# Fitting a minibinder to a DUF6916 domain

A surface that mixes hydrophobic and polar groups poses a double problem. A binder must cover the nonpolar side chains closely enough to displace water, yet supply hydrogen-bonding partners for the polar groups it buries. Here the surface belonged to a DUF6916 domain-containing protein from Methylococcaceae, and the partner was a 70-residue minibinder. All structures and changes in binding described below were computed rather than measured.

Target sequence: MTTTLDFFTPHLDTVFTAVLDGDLLFPLTLFEAGALPSHPYPGQVRAPFQLRFRGENTIFLHQRIHRLRHEALGELEIFLVPIGEEAGRFIYQAVYN

Starting binder: MIRGIVYYDDKFAVFYKSDNGINFSVEYDIDTDYLESYPHAFQYGELSEDELEEIKSYVEKYYKEHIENR

Computed backbone of the complex, before any changes:
């Protein structure tokens, strides 16, 4: 199964709950999903895309694979990279090549 | 240039803009000298040795000034 941008776009502005150490639950909102510029190569099976999530600045998620739960999508493992802070919220990016 | 720094759970995250204008997210562990960097999406490039040293020096100074207690 190949995850594509269309898997996520119906769920813009919905909550993906990060499951942290000790089963602490922390809400992230998916607020951006979009295509990335492509560098085609043999065997490429997916158009590249990115996602952006935001969460309150009371917890900072370091870059690693995070386990997220979503009401419609179930459990996902997504590599999140913190990319900044805006209006009291940390912003995280995931890139799918 | 350093755009931001966060210390959380005993780890540093640095937001850095390179001389070429590329935005990076950088994790640096001053105890082990381990550094990982990720350019933000739509951008490509690597940090130079000078830029890496700038980040490490900034983190070490930040740690001494704000984190390390006597």
């Amino acid at each position: 199964m190949t995850t594509t941008l269309d898997f996520f776009t119906p769920h813009l502005d919905t909550v993906f709950t990060a499951v942290l150490d000790g089963d602490l639950l922390f809400p992230l909102t998916l607020f951006e999903a979009g295509a990335l510029p492509s560098h085609p190569y043999p065997g490429q099976v997916r158009a590249p895309f990115q996602l952006r999530f935001r969460g309150e600045n009371t917890i900072f998620l370091h870059q690693r694979i995070h386990r997220l739960r979503h009401e419609a999508l179930g459990e996902l493992e997504i590599f999140l990279v913190p990319i900044g802070e805006e209006a009291g919220r940390f912003i995280y990016q995931a890139v799918y090549n | 240039m350093i755009r931001g720094i966060v210390y959380y759970d005993d780890k540093f995250a640095v937001f850095y803009k390179s001389d070429n204008g590329i935005n990076f997210s950088v994790e640096y562990d001053i105890d082990t000298d381990y550094l990982e960097s990720y350019p933000h999406a739509f951008q490509y490039g690597e940090l130079s040795e000078d830029e890496l040293e700038e980040i490490k020096s900034y983190v070490e100074k930040y740690y001494k000034e704000h984190i390390e207690n006597r």

In the starting model, the binder's Val6, Tyr8, Ala13 and Phe15 gathered around the target's Phe60. Its Lys11, Glu27 and Tyr38 met the target's polar His62 and Gln63, while a binder loop reached the target's Leu36 and Gln93. Each variant was made from, and compared with, the best design so far, called the incumbent. All substitutions were in the binder.

## I30R + Y38T

Predicted affinity improved after I30R + Y38T. In the binder's fourth strand, Tyr38 had rested against the target's Gln63, Phe79 and Val81. The smaller threonine gave up Phe79, kept Val81 and formed a hydrogen bond to Gln63, its methyl and hydroxyl groups suiting this mixed patch. Loop position 30 made no lasting target contact with either residue, so Thr38 was the likelier cause, although it was not tested alone. Both substitutions were carried forward.

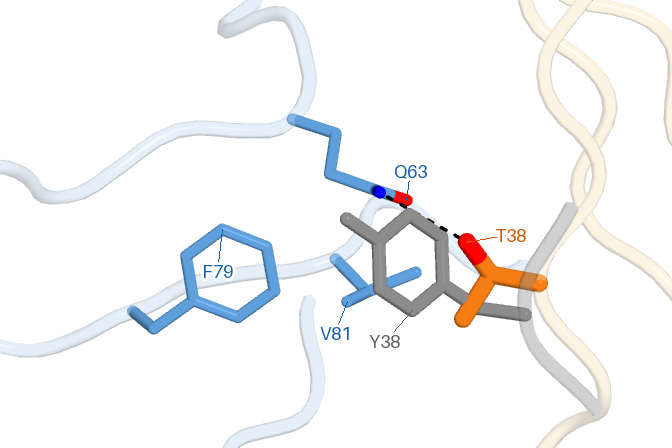
Y38T beside the target's Gln63, Phe79 and Val81, with the old side chain gray, the new one orange and target residues blue. The close-ups each come from a single predicted structure, whose polar contacts are dashed; the text follows the consensus of the predictions, so the two can differ.

## S25T

Adding S25T was expected to make binding tighter. Ser25, in the third strand, already formed a hydrogen bond to the backbone of the target's Pro82. Threonine preserved it and added packing against Val81 and Pro82, plausibly through its extra methyl group. The binder's Glu27 also gained hydrogen bonds to the target's His62 and Gln63 backbone, while some loop contacts with the target's Leu36 and Pro37 lapsed. This variant became the incumbent.

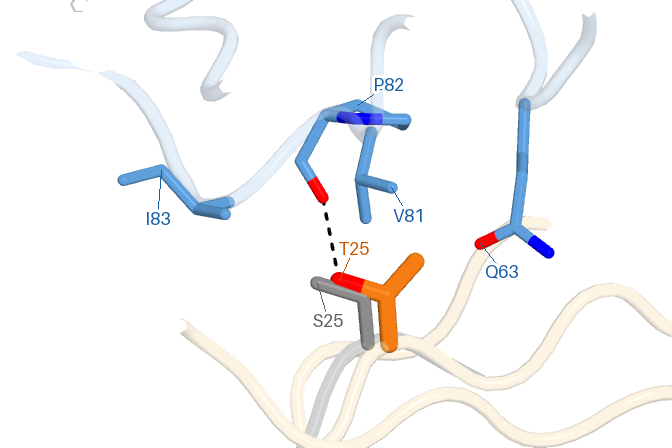
S25T with the target's Val81, Pro82 and Ile83.

## E27K + H40Q

With E27K + H40Q present, the predicted hold on the target loosened sharply, and no reliable bound structure emerged. Glu27, in the third strand, had bonded to the target's His62 and Gln63, and the loop residue His40 had touched the target's Ile83. Lysine reverses the charge and cannot accept hydrogen bonds, making it the stronger suspect, but the substitutions were not separated. Neither was kept.

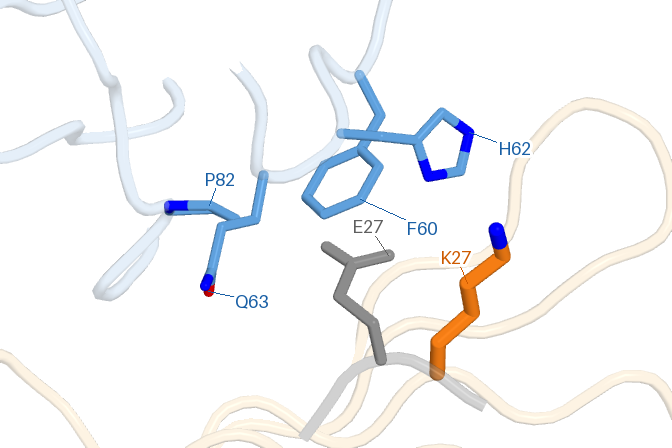
E27K with the target's Phe60, His62 and Gln63.

## T38L + S57A

Predicted affinity after T38L + S57A stood below that of the incumbent. Leucine, lacking a hydroxyl, lost the hydrogen bond to the target's Gln63 and lay against Gln63 and Phe79 instead of Val81. Position 57, in the binder's helix, stayed clear of the target, which pointed to position 38 as the probable cause. The pair was discarded.

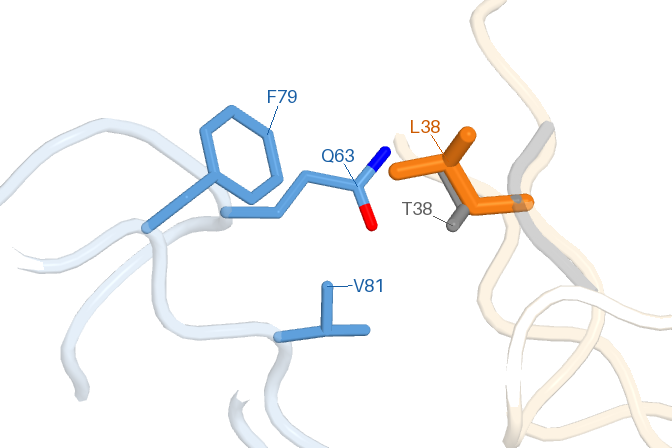
T38L with the target's Gln63, Phe79 and Val81.

## Y8A + T38L

For Y8A + T38L, the prediction was a steep fall in binding. Tyr8, in the first strand, had covered the target's Ile59 and Phe60. Alanine retained Phe60 and a backbone hydrogen bond to the target's His62 but could not reach Ile59. Leu38 behaved as before, so the deeper loss suggested an added cost from removing the aromatic ring. The incumbent remained.

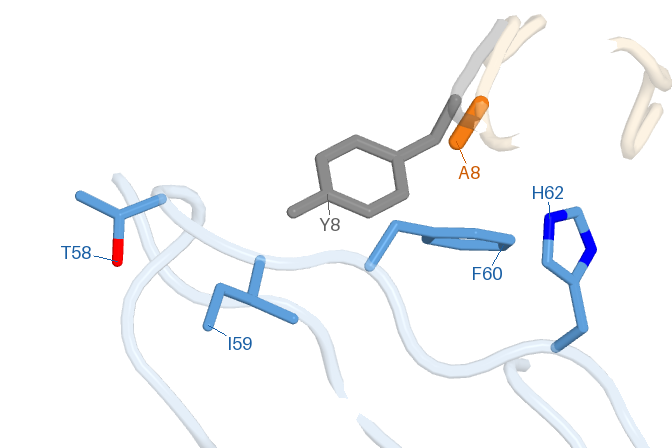
Y8A with the target's Ile59, Phe60 and His62.

## K11I + Y44E

Computed affinity was essentially unchanged after K11I + Y44E. Isoleucine in the second strand leaned on the target's His62 just as Lys11 had, suggesting that this contact needed only a hydrocarbon surface. Loop position 44 had no persistent target contact before or after. Neither substitution was adopted.

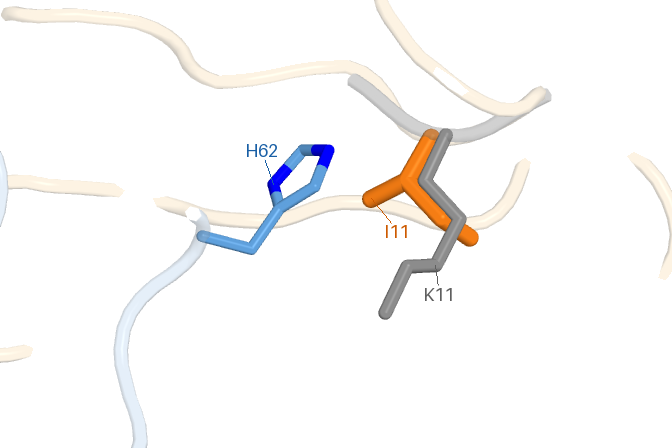
K11I beside the target's His62.

## F15H

Introducing F15H was predicted to make binding much weaker. Phe15, in the second strand, had spanned the target's Phe60, Pro82, Ile83 and Gly84, and with histidine the complex could not be modelled with confidence. A smaller, polar ring was probably a poor replacement on this nonpolar surface. Because this substitution stood alone, it established the importance of Phe15 in the model, and phenylalanine stayed.

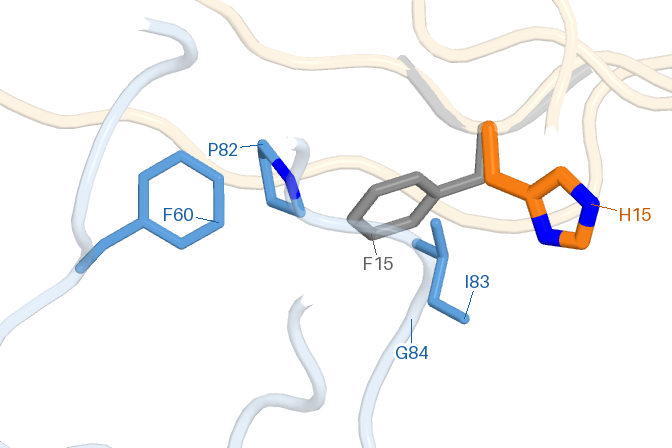
F15H laid onto the incumbent's pose, with the target's Phe60, Pro82, Ile83 and Gly84.

## T38L

With T38L alone, the binder's modelled hold loosened. Leucine again exchanged the hydrogen bond to the target's Gln63 and the contact with Val81 for packing on Gln63 and Phe79. The binder's Glu36 also shifted from a side-chain to a backbone hydrogen bond with Gln63. Leucine thus carried a cost of its own, apparently because added hydrophobic bulk could not make up for threonine's polar fit. Thr38 was retained.

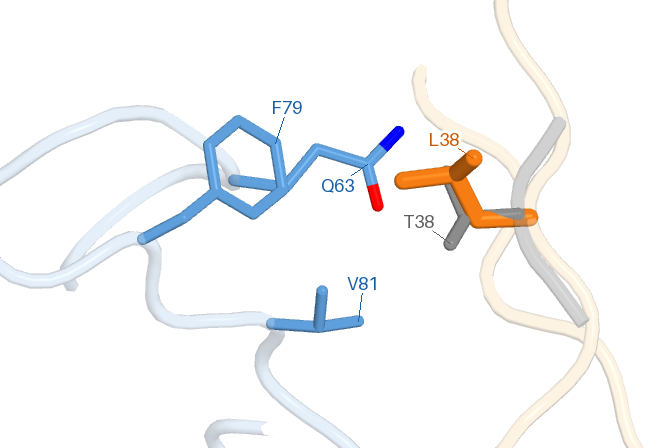
T38L among the target's Gln63, Phe79 and Val81.

## F42G + N69P

Predicted affinity after F42G + N69P rose above that of the incumbent. The loop residue Phe42 had contacted the target's Leu36, Pro48, Val95 and Asn97, whereas glycine only grazed Leu36. Position 69, near the binder's C terminus, made no sustained target contact in either form. The contacts did not explain the gain. Glycine may have relaxed the loop, or proline may have influenced the fold, but neither was tested alone. Both entered the incumbent.

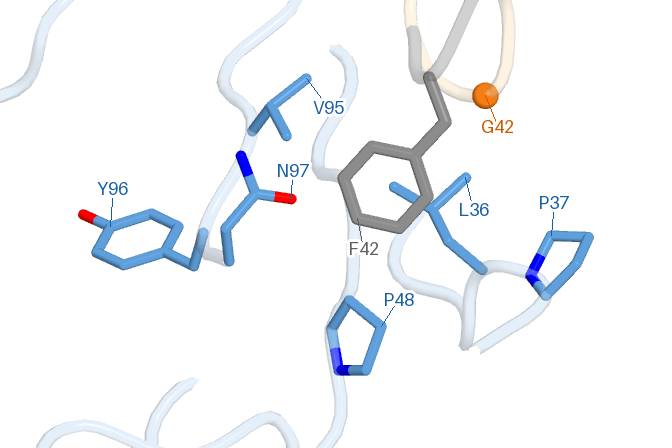
F42G with the target's Leu36, Pro48, Val95 and Asn97.

## H40F

For H40F, predicted binding was about flat. Phenylalanine met the target's Ile83 as histidine had and found no new partner, so a more hydrophobic ring seemed to offer little at this loop position. His40 was left in place.

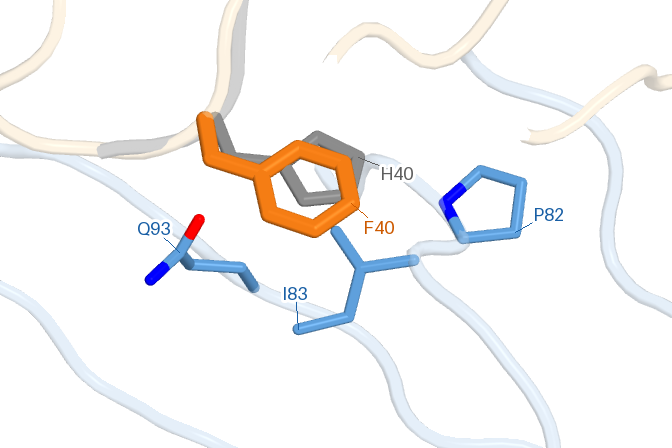
H40F with the target's Pro82, Ile83 and Gln93.

## F12A + F15Q

Predicted affinity was greatly reduced after F12A + F15Q, and the binder had no dependable placement. Phe12, in the second strand, had only brushed the target's His62, though it may have supported the binder's fold. Glutamine put a flexible polar amide where Phe15 had covered the target's Phe60 and Pro82, which could have been damaging enough by itself. The pair was rejected.

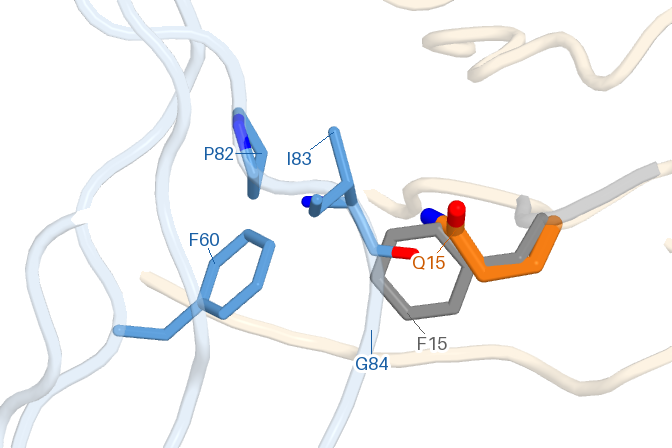
F15Q laid onto the incumbent's pose, with the target's Phe60, Pro82, Ile83 and Gly84.

## F15I + E27Q

Adding F15I + E27Q was expected to weaken binding severely. Of the target residues that Phe15 had covered, isoleucine reached only Ile83. Gln27 kept the hydrogen bond to the target's His62 but lost the one to the Gln63 backbone, and the binder's Glu36 also released Gln63. Hydrophobic and polar contacts had eroded together, so the loss could not be assigned to either substitution. Both were dropped.

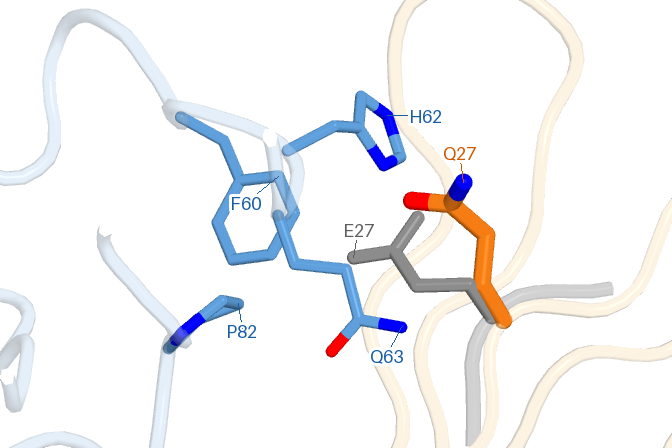
E27Q with the target's Phe60, His62 and Gln63.

## Y8V + K11M

With Y8V + K11M in place, the predicted grip slackened. Like alanine, Val8 kept the target's Phe60 and the backbone bond to His62 but lost Ile59. Met11 maintained packing on His62 and added a backbone hydrogen bond to it. Since position 11 had seemed tolerant, the shorter reach at position 8 was the likelier explanation. The incumbent was unchanged.

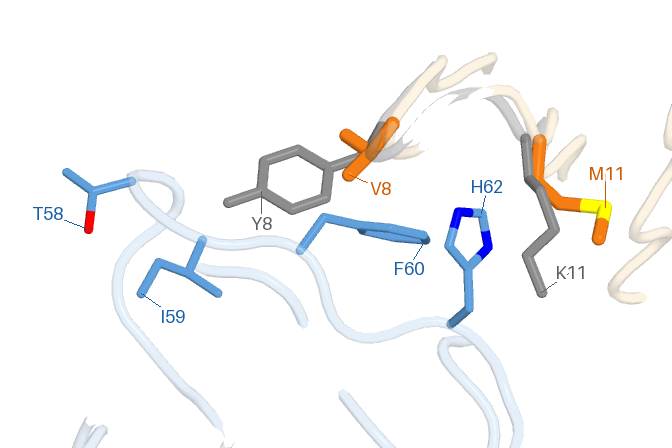
Y8V and K11M with the target's Ile59, Phe60 and His62.

## F15Y + A41S

Computed affinity after F15Y + A41S stood far below that of the incumbent, and the bound arrangement was uncertain. Each substitution added a hydroxyl at a packed position: Phe15 had lain on the target's Phe60 and Pro82, and the loop residue Ala41 against its Leu36, Gln50 and Gln93. Crowding or an unpaired hydroxyl at either place could have been responsible. Neither was carried forward.

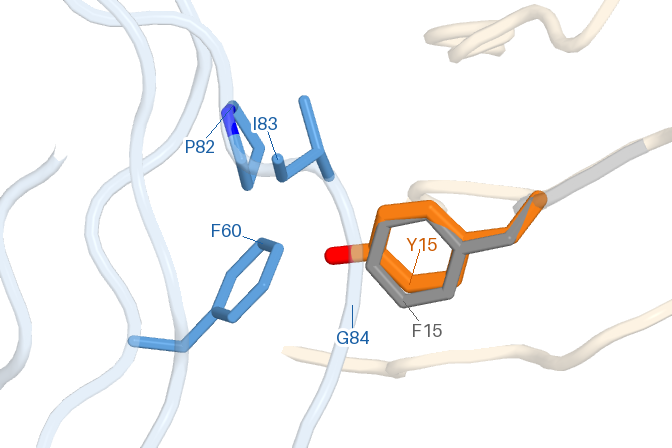
F15Y laid onto the incumbent's pose, with the target's Phe60, Pro82, Ile83 and Gly84.

## Y8V + A41Y

For Y8V + A41Y, predicted binding was sharply down. Val8 again lost the target's Ile59. Tyr41 preserved alanine's contacts, including a backbone hydrogen bond to the target's Gln93, and added a hydrogen bond to Arg52. The fall nevertheless exceeded that with Y8V + K11M, hinting that the bulky ring had a cost that the contacts did not reveal. The variant was set aside.

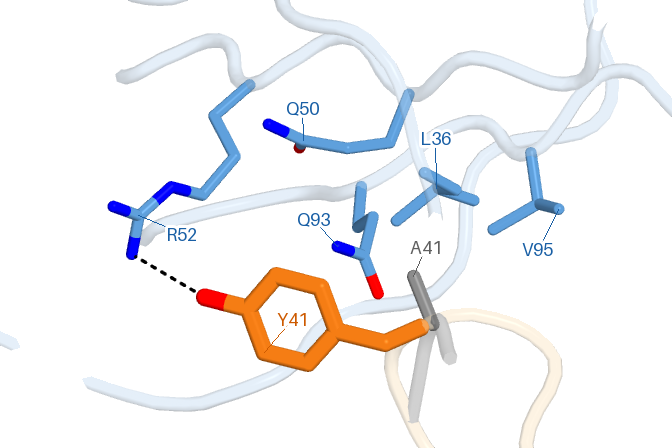
A41Y with the target's Leu36, Gln50, Arg52 and Gln93.

## E27R + A41M

Modelled affinity dropped heavily after E27R + A41M, leaving no trustworthy complex. Arginine, like lysine, removed the carboxylate that had bonded to the target's His62 and Gln63, while methionine demanded more room beside the target's Leu36 and Gln93. Either could have disrupted the fit, and neither was kept.

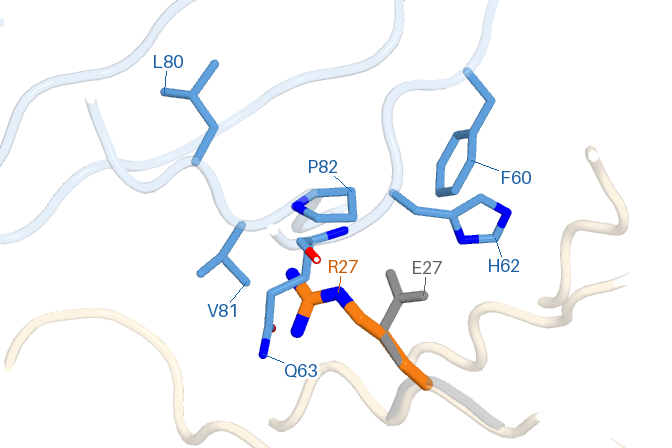
E27R laid onto the incumbent's pose, with the target's Phe60, His62 and Gln63.

## F12A + F15L

Introducing F12A + F15L was predicted to make binding far weaker, again without a credible bound structure. Leucine is nonpolar but lacks the flat face that Phe15 had presented to the target's Phe60 and Pro82. Together with the isoleucine variant, this suggested that shape mattered as well as hydrophobicity, although Ala12 may have contributed. The incumbent stood.

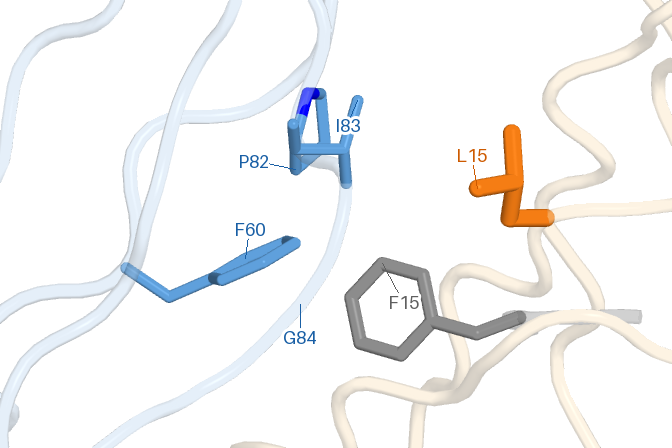
F15L with the target's Phe60, Pro82, Ile83 and Gly84.

## V6T + E36S

With V6T + E36S, the expected hold on the target weakened. In the first strand, replacing a methyl group of Val6 with a hydroxyl kept contact with the target's Phe60 but lost Phe90. In the fourth, Ser36 was apparently too short to reproduce the hydrogen bond from Glu36 to the target's Gln63. Either loss could have mattered, and both substitutions were discarded.

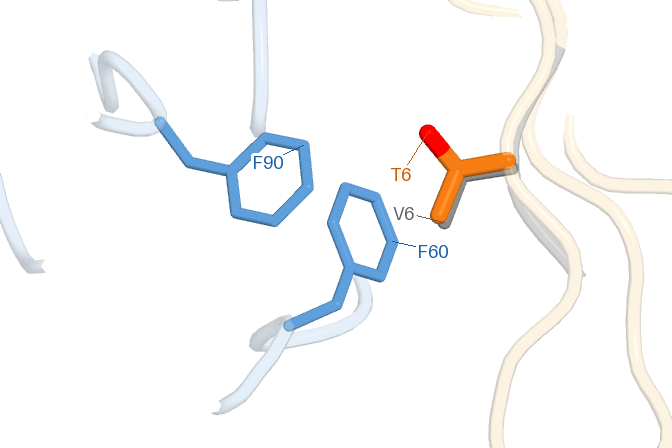
V6T with the target's Phe60 and Phe90.

## S25T + I30R + Y38T + F42G + N69P

The best design overall carried these five substitutions. Its interface was modelled with confidence, and its predicted binding was far better than that of the starting binder.

Final binder: MIRGIVYYDDKFAVFYKSDNGINFTVEYDRDTDYLESTPHAGQYGELSEDELEEIKSYVEKYYKEHIEPR

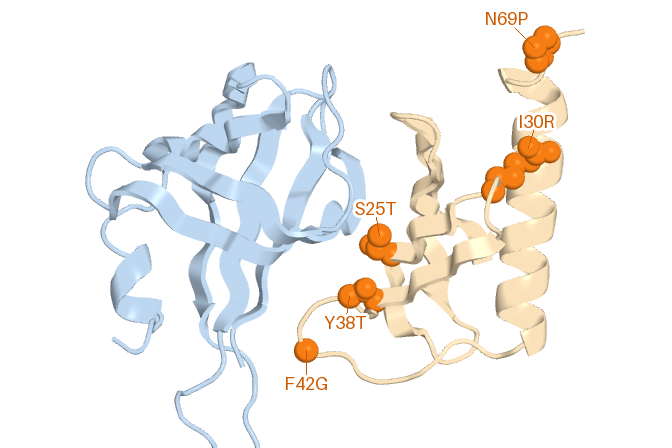
The final complex, with the target pale blue, the binder pale orange and side chains that differ from the start shown as orange spheres.

The predictions favored a nonpolar core over the target's Phe60. The clearest requirement was the binder's Phe15, bridging to the target's Pro82, Ile83 and Gly84; every variant that replaced it fared far worse. Tyr8 and Val6 appeared to extend this cover to the target's Ile59 and Phe90, arguing against a shorter side chain at position 8 or a polar one at position 6.

Beside that core, the predictions favored well-placed hydrogen bonds. Threonines at binder positions 25 and 38 each combined packing on the target's Val81 with a hydrogen bond, to the Pro82 backbone and Gln63 respectively. Glu27 engaged the target's His62 and Gln63, with Glu36 also bonding to Gln63. Leucine at 38 was disfavored, as, on evidence from paired substitutions only, were positive charge at 27 and a short side chain at 36.

In the binder's loop, the predictions leaned toward small residues: Ala41 against the target's Gln93 and, more tentatively, Gly42. Positions 11 and 40 tolerated more hydrophobic side chains without benefit.